# Fitting a nanobody to a SnoaL-like domain

How does one protein hold on to a surface that mixes oily side chains, exposed backbone and charges of both signs? Nonpolar groups need a partner of matching shape, while polar groups give up water when they are covered and need something in return. That is the problem posed by our target, a SnoaL-like domain-containing protein from Actinomycetes.

The target sequence: MADRLAISELVHRYAGYVDARRFDEVAELFTADAELIVPQPPEHLEPHVRHTGHAGVRKALSALGGVIRTQHGILGEIYTASDTAAGDTATGQIAGVAHHWIDSDGKLTDHVWYLRYNDVYRRGEQGWRIAVRTLSIDAIESRPARKVRT

Our starting nanobody, 124 residues long: QVQLQESGGGLVQAGGSLRLSCTVSGRYAGAPIMGWFRQAAGKGREFVAAMNLLFGAFYHTDSVKGRFTISKDSAKNTMYLQMNSLKPEDTAVYYCAHRFKAKNPKKVSKWNNWGQGTQVTVSS

The predicted pose of the binder on its target:
Amino acid sequence: MADRLAISELVHRYAGYVDARRFDEVAELFTADAELIVPQPPEHLEPHVRHTGHAGVRKALSALGGVIRTQHGILGEIYTASDTAAGDTATGQIAGVAHHWIDSDGKLTDHVWYLRYNDVYRRGEQGWRIAVRTLSIDAIESRPARKVRT
Amino acid sequence: QVQLQESGGGLVQAGGSLRLSCTVSGRYAGAPIMGWFRQAAGKGREFVAAMNLLFGAFYHTDSVKGRFTISKDSAKNTMYLQMNSLKPEDTAVYYCAHRFKAKNPKKVSKWNNWGQGTQVTVSS
């Protein structure tokens, strides 16, 4: 509980750094042996592909290279403290939304993912980090977009 | 290592149709971008079409727009190129390819995993 602010900071920095394309800084939010498990839409909206370590995190995020702009919003955060004596783990249930503006043969489209992150956090000597992030998609909406700042 | 195998090439009369297939195998799954390139005799490889597999966004070179359609069947791990209204200038070896970085899908030098190619010949 005393560390809730530090853990929430990880969640919000992930969103901000992804949108800024600061992928090395996203990776630093994770433990060295972390897992990032992501869906493979549209066929698999539940967790499907596992990426490990900082290199795995950067690889997963490289899929965004062709997206003109993203915007990740955090809609809700529920944290549960560790039940271990060391108090060095916690979990989070995070609701979010991600906008992806993509030009497809001259047509600008916003692909919206309504997201859930199920997170495990671990405290080490350098502070709290994401040990496991499991992402699922509740829904996808795709809509024409009028304009996106580039 | 990802392995790509094309099929569906052949000889067809102008105005006809063919559907090319590219089957993806190997331990490497989740590549977000797949594409088709072609190489006519005496020319370099040129971009035909690509698909962002996560978002369904697609890109076609202007000369095939409206005639060729890229699509995917994830259950079969297969990408398709449906080629309609074929012209003699579509004659080429067609290559499928994949990559993780989606930026600049038309640039040949950005693609580093290729199939062996399938010949498409369009007679007049």
């Amino acid at each position: 509980m005393a560390d809730r602010l530090a853990i929430s900071e990880l969640v919000h920095r992930y969103a901000g750094y992804v949108d800024a394309r600061r992928f090395d800084e996203v990776a630093e939010l994770f433990t060295a042996d972390a897992e990032l498990i992501v869906p493979q839409p549209p066929e698999h909206l539940e967790p499907h592909v596992r990426h490990t370590g900082h290199a795995g995190v950067r690889k997963a995020l490289s899929a965004l290279g062709g997206v003109i702009r993203t915007q990740h919003g955090i809609l809700g955060e529920i944290y549960t403290a560790s039940d271990t004596a060391a108090g060095d783990t916690a979990t989070g249930q995070i609701a979010g939304v991600a906008h992806h503006w993509i030009d497809s043969d001259g047509k600008l489209t916003d692909h919206v993912w309504y997201l859930r992150y199920n997170d495990v956090y671990r405290r080490g000597e350098q502070g709290w980090r994401i040990a496991v992030r499991t992402l699922s998609i509740d829904a996808i909406e795709s809509r024409p977009a009028r304009k996106v700042r580039t | 290592q990802v392995q790509l195998q094309e099929s569906g090439g052949g000889l067809v009369q102008a105005g006809g149709s063919l559907r090319l297939s590219c089957t993806v195998s190997g331990r490497y799954a989740g590549a977000p971008i797949m594409g088709w390139f072609r190489q006519a005799a005496g020319k370099g490889r040129e971009f035909v079409a690509a698909m962002n597999l996560l978002f369904g966004a697609f890109y076609h070179t202007d000369s095939v727009k409206g005639r060729f359609t890229i699509s995917k069947d994830s259950a079969k791990n297969t990408m398709y190129l449906q080629m309609n209204s074929l012209k003699p200038e579509d004659t080429a070896v067609y290559y499928c390819a994949h990559r993780f970085k989606a930026k600049n899908p038309k640039k040949v030098s950005k693609w580093n995993n290729w199939g062996q190619g399938t010949q498409v010949t369009v007679s007049s």

All the structures and binding outcomes here are computed, and none is measured. Numbering runs sequentially along each chain, without an antibody scheme. In each round, a script makes substitutions in the best design so far, which we call the template.

## The three CDRs

We begin with K101D in CDR3, where the lysine only grazes the target's S62. This substitution is predicted to make the binder more potent, and it enters the template. The aspartate merely brushes the target's S62 and G65, so the contacts do not explain the gain.

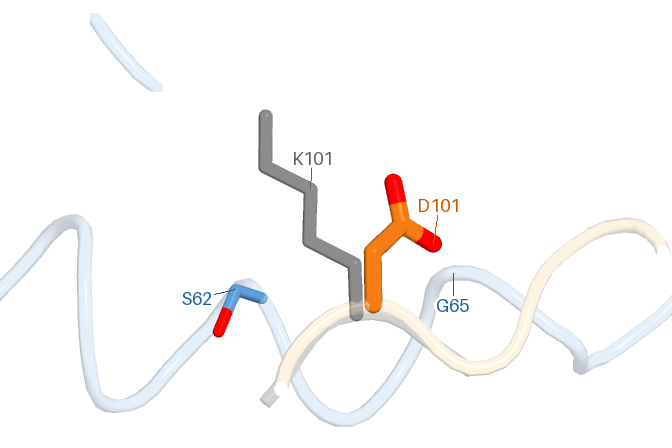
K101D beside target S62 and G65, with the old side chain gray, the new one orange and target residues blue, as in all the close-ups. These views use one predicted model apiece and draw its polar contacts as dashes; a bond that most other predictions lack is treated as absent in the text.

Round two is G56R+F58T, in CDR2. The glycine has no steady contact, and position 58 makes backbone hydrogen bonds with the target's S104 and D105. In our computational screen the pair strengthens binding, so both are carried forward.

R56 lies against the target's P42 and forms a salt bridge with its E43. T58 keeps the backbone bonds and adds a side-chain hydrogen bond to target D105. Nearby, binder A57 settles against target I102 and S104, and binder Y59 bonds to the backbone of target D103, although binder S74 loses its bond to E43. Both new side chains plausibly suit these acidic loops, but we cannot divide the credit.

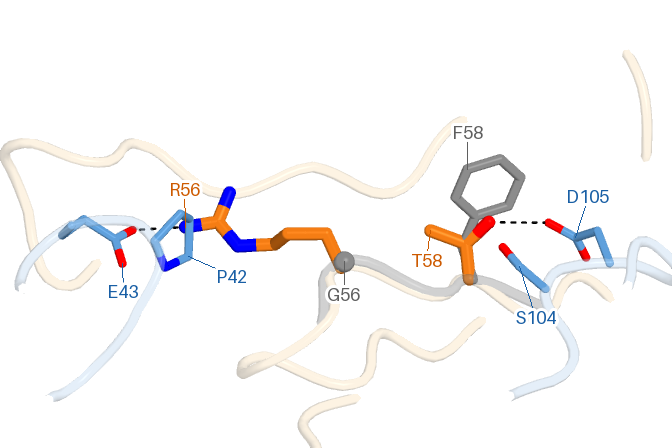
G56R and F58T with target P42, E43, S104 and D105.

Round three is A29E+G30D+P32L+L54W. In CDR1, A29 rests on the target's V49, G30 skims its Q40 and V49, and P32 meets its A63. In CDR2, L54 touches target P41 and W113. Scoring suggests better binding, and all four join the template.

E29 and L32 keep their predecessors' partners, while D30 forms a salt bridge with target K59. W54 reaches target A63 as well as P41 and W113, and binder F100 also gains contact with A63. A new charge pair and fuller nonpolar coverage are likely contributors, though neither is tested alone.

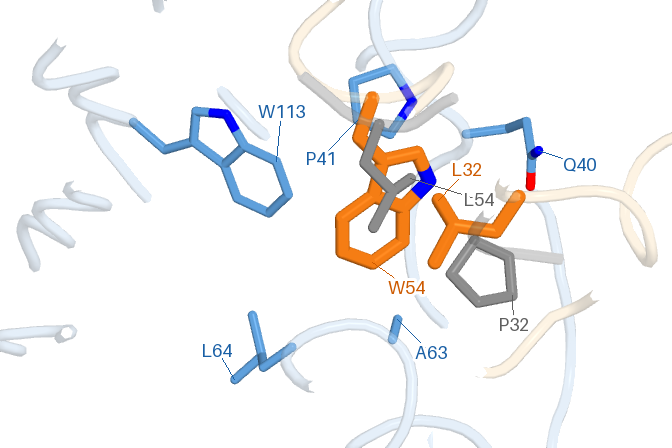
L54W and P32L among target Q40, P41, A63, L64 and W113.

## CDR2 and the target's D103 to D105 stretch

Now take Y59H, where the tyrosine hydrogen-bonds to the backbone of target D103. The mutant's predicted binding is about the same, and the template stays as it is. Histidine keeps that bond and leans against D103, while binder A102 meets target G65. One polar ring can apparently stand in for the other.

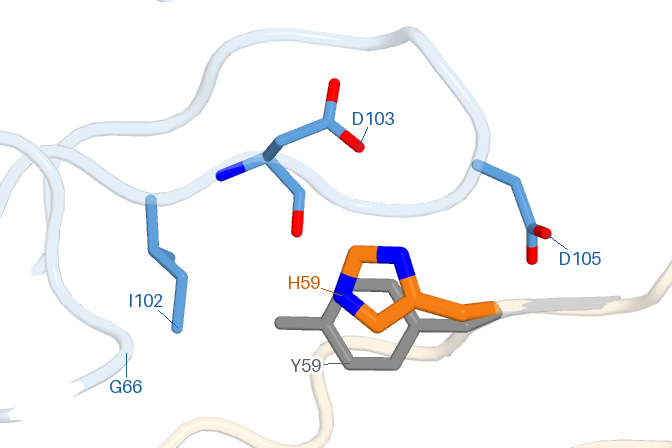
Y59H near target G66, I102, D103 and D105.

Round five combines A31R+L53G+A57V+T58Q. A31 grazes target Q40, and L53 grazes target P41 and P42. A57 sits against the target's I102 and S104, and T58 hydrogen-bonds with its S104 and D105. Per the model, binding moves downward, and the set is dropped.

R31 and G53 remain marginal contacts. V57 loses I102, Q58 makes none of the threonine's hydrogen bonds, and binder Y59 loses its bond to target D103. Binder Y59 and K65 pick up contacts with target S104 and D105, respectively. Larger side chains may disturb the close fit along this stretch, but no single substitution can be blamed.

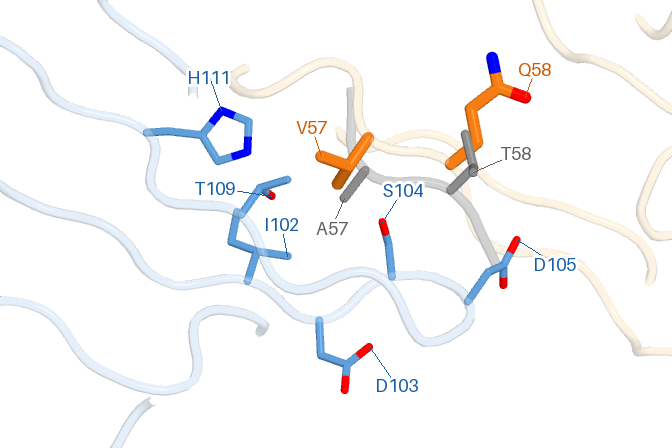
A57V and T58Q beside target I102, D103, S104, D105, T109 and H111.

With Y59N we return to the tyrosine that bonds to target D103. The computed call is neutral, and we keep the template. Asparagine only brushes the target's D103 and D105, so both the ring and its hydrogen bond seem dispensable. A bond seen in a structure need not contribute much, since water can often supply a similar one.

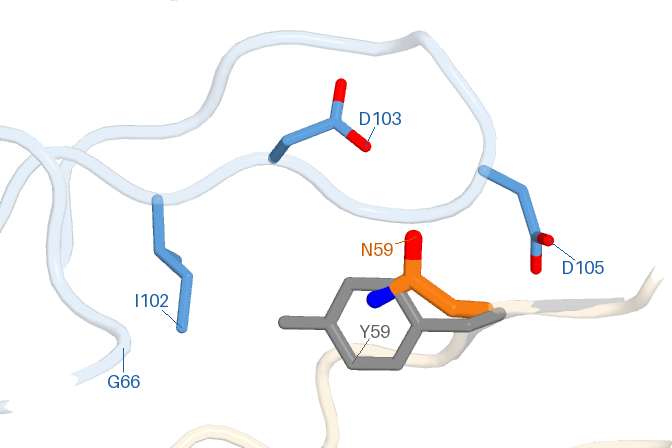
Y59N near target G66, I102, D103 and D105.

## The target's helix and neighboring strands

Round seven is K103N, in CDR3, where the lysine lies against target G65. The substitution renders the binder less potent in the prediction and is set aside. Asparagine still touches G65, and binder Y28 gains contact with target Q40, so the contacts offer no clear explanation. The lysine's length or charge may matter.

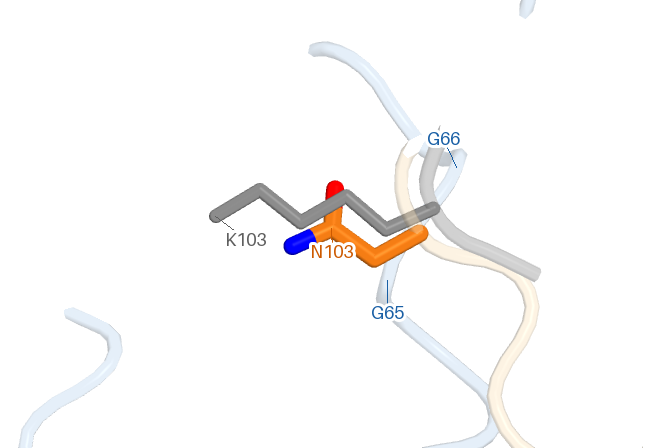
K103N beside target G65 and G66.

Next comes F55L+F100Y. F55 nestles among the target's V67, H100, I102, H111 and W113, while F100 rests against its K59 and A63. Our screen predicts much weaker binding, and neither substitution is kept.

Y100 retains both partners. L55 gains a backbone hydrogen bond to target H111 but no longer reaches V67. Leucine may fill this largely aromatic and nonpolar pocket less well than a flat ring does, although the added hydroxyl at position 100 could also carry a cost.

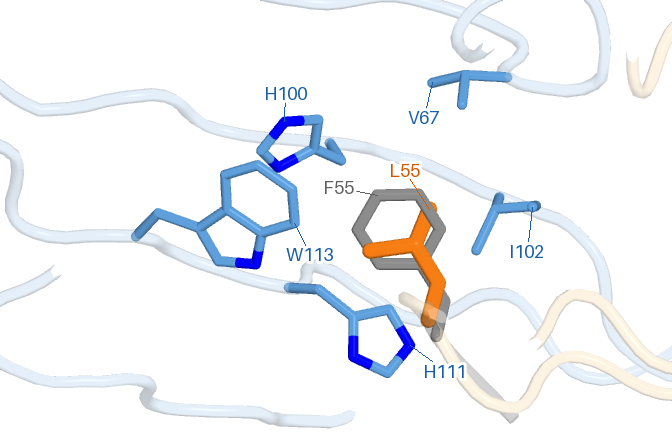
F55L among target V67, H100, I102, H111 and W113.

Round nine is W54Y+K103N. The tryptophan spans target P41, A63 and W113, and the lysine touches target G65. Scoring suggests far poorer binding, so the template stands.

Y54 keeps the same partners, but N103 hardly reaches G65. Elsewhere, binder A57 loses target I102, binder Y59 loses its bond to target D103, and binder F100 loses target A63. Because K103N alone has a milder predicted cost, W54Y probably adds to the damage. The broader tryptophan ring may help seat the surrounding interface.

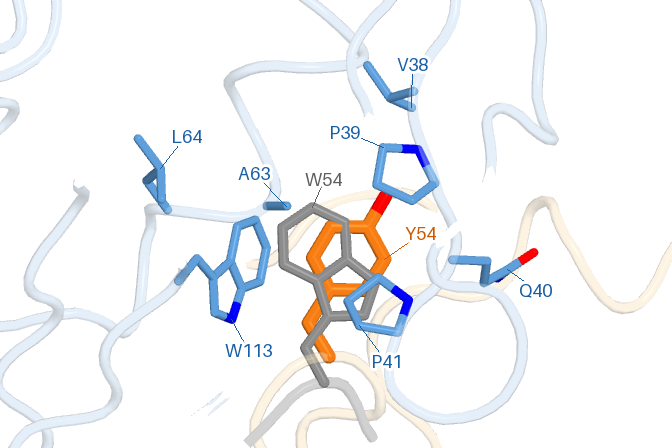
W54Y with target V38, P39, Q40, P41, A63, L64 and W113.

Round ten is D30Y+T58H+D101S+K103L. D30 forms the salt bridge with target K59, T58 bonds to target S104 and D105, D101 skims target S62 and G65, and K103 rests on that glycine. The mutant's modelled binding is greatly diminished, and we discard it.

Y30 gives up the salt bridge and only grazes target V49. H58 keeps the backbone bonds and a bond to D105, but lacks the side-chain bond to S104. S101 brushes S62, and L103 still meets G65. The lost charge pair is a plausible cause, but this set also removes K103, which already appears to matter.

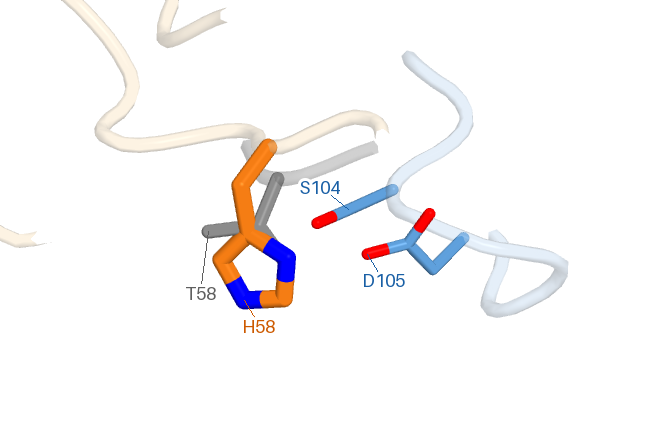
T58H beside target S104 and D105.

## The rim of the interface

Now consider Y28Q, in CDR1, where the template's tyrosine has only a glancing contact with target Q40. Per the model, binding moves neither up nor down to any real degree, and the tyrosine stays. Glutamine finds no steady partner, which suggests that this position contributes little.

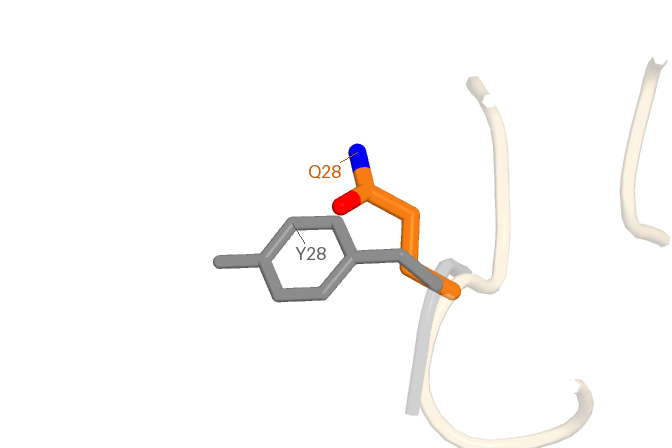
Y28Q, with no target residue close enough to be drawn.

Round twelve, D101N, removes the charge from the aspartate that skims target S62 and G65. The predicted effect is neutral, leaving the template unchanged. Asparagine makes the same faint contacts. Since a negative charge seems unnecessary, the gain in round one may have come from removing the lysine.

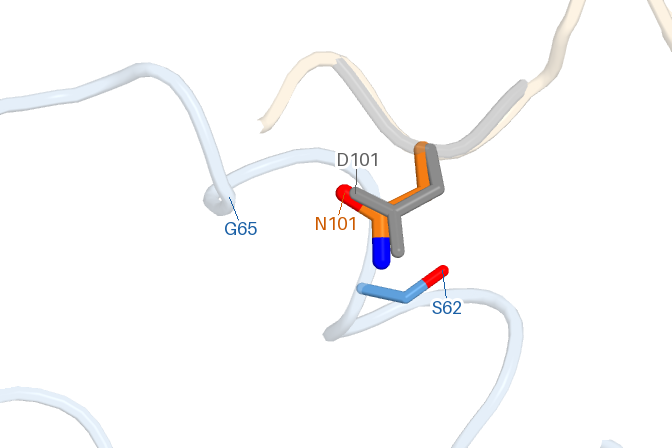
D101N beside target S62 and G65.

## Across the binding face

Round thirteen is I33A+W54Q+A102G+K103A. I33 has no steady contact, and W54 covers target P41, A63 and W113. A102 brushes the target's S62, A63, G65 and G66, and K103 meets its G65. Together these render the binder less potent in the model, and none is adopted.

A33 still has no partner, and A103 keeps G65. G102 gains backbone hydrogen bonds with target S62 and G66, while binder E29 trades target V49 for a backbone bond to Q40. However, both Q54 and binder F100 are out of contact with target A63. The new bonds may not repay the loss of the tryptophan and lysine side chains.

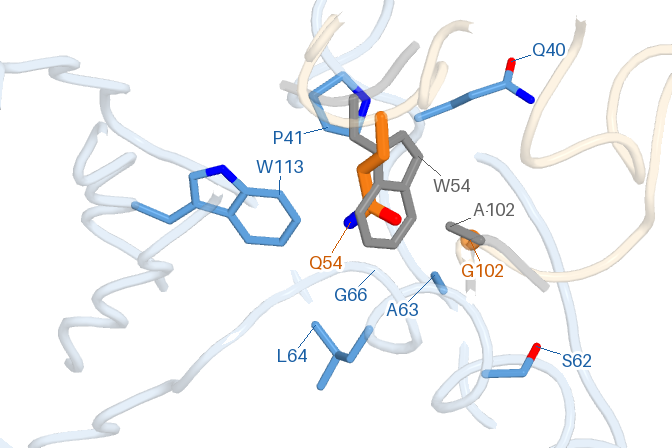
W54Q and A102G with target Q40, P41, S62, A63, L64, G66 and W113.

Round fourteen is E29I+L53R+Y59D+D101E. E29 rests on target V49, L53 grazes target P41 and P42, Y59 bonds to target D103, and D101 skims target S62 and G65. The screen predicts sharply weakened binding, and the set is dropped. The model cannot place this variant reliably, so we have no new contacts to read. An aspartate near the target's acidic D103 and D105 could be repelled, but that is conjecture.

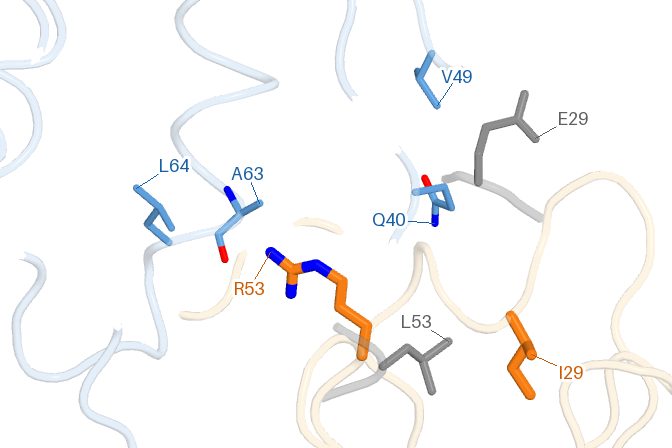
L53R and E29I, with the variant laid onto the template's pose, near target Q40, V49, A63 and L64.

Round fifteen is F55I, at the ring surrounded by target V67, H100, I102, H111 and W113. Scoring suggests far poorer binding, and the phenylalanine stays. Again, no trustworthy bound arrangement emerges, but here a single substitution is responsible. Isoleucine is nonpolar too, so together with the leucine variant this suggests that the pocket needs the ring's size and shape.

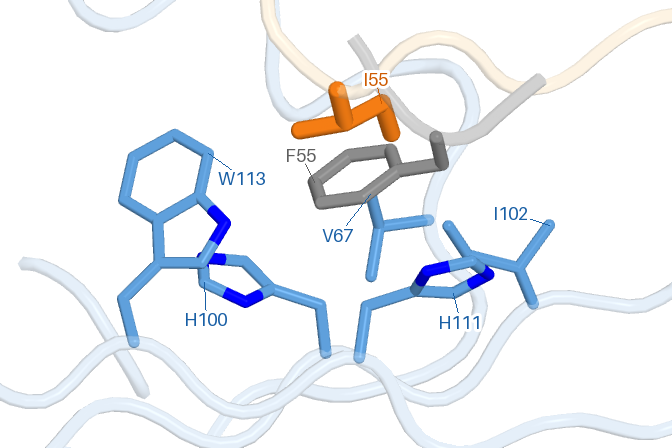
F55I with target V67, H100, I102, H111 and W113.

## The whole interface

The best design is the template from round three, carrying A29E+G30D+P32L+L54W+G56R+F58T+K101D. It is predicted to bind far better than the starting nanobody, and its interface is modelled with confidence.

Its sequence: QVQLQESGGGLVQAGGSLRLSCTVSGRYEDALIMGWFRQAAGKGREFVAAMNLWFRATYHTDSVKGRFTISKDSAKNTMYLQMNSLKPEDTAVYYCAHRFDAKNPKKVSKWNNWGQGTQVTVSS

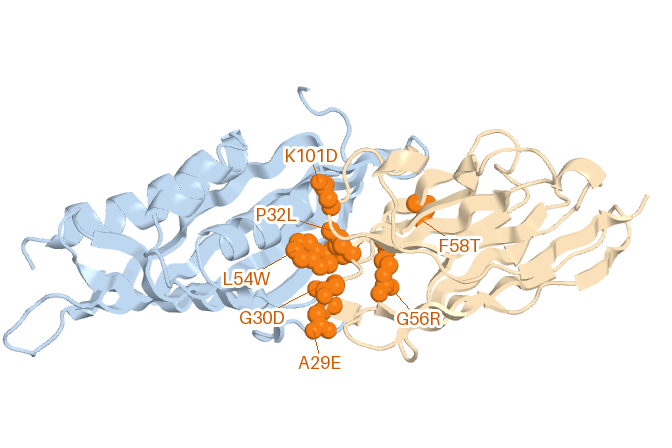
The final complex, with the target pale blue, the binder pale orange and the side chains that differ from the start as orange spheres.

So what does this target want? The predictions favor an aromatic center in CDR2, with phenylalanine at 55 in the pocket around target H111 and W113, and probably tryptophan at 54 across target P41, A63 and W113. Binder L32 and F100 add nonpolar cover over A63.

Around that center, the favored design pairs D30 with target K59 and R56 with target E43, and fits a small A57 and a hydrogen-bonding T58 along target I102 to D105. These features are only tested in groups. Framework H60 and K72, never varied, add bonds to target D105 and E43, respectively.

In CDR3, the predictions favor lysine at 103, and aspartate or asparagine over lysine at 101. Positions 28 and 59 tolerate the neutral polar replacements tried alone. What they advise against is an aliphatic side chain at 55, a smaller one at 54, asparagine at 103 and, more tentatively, extra bulk at 57 and 58.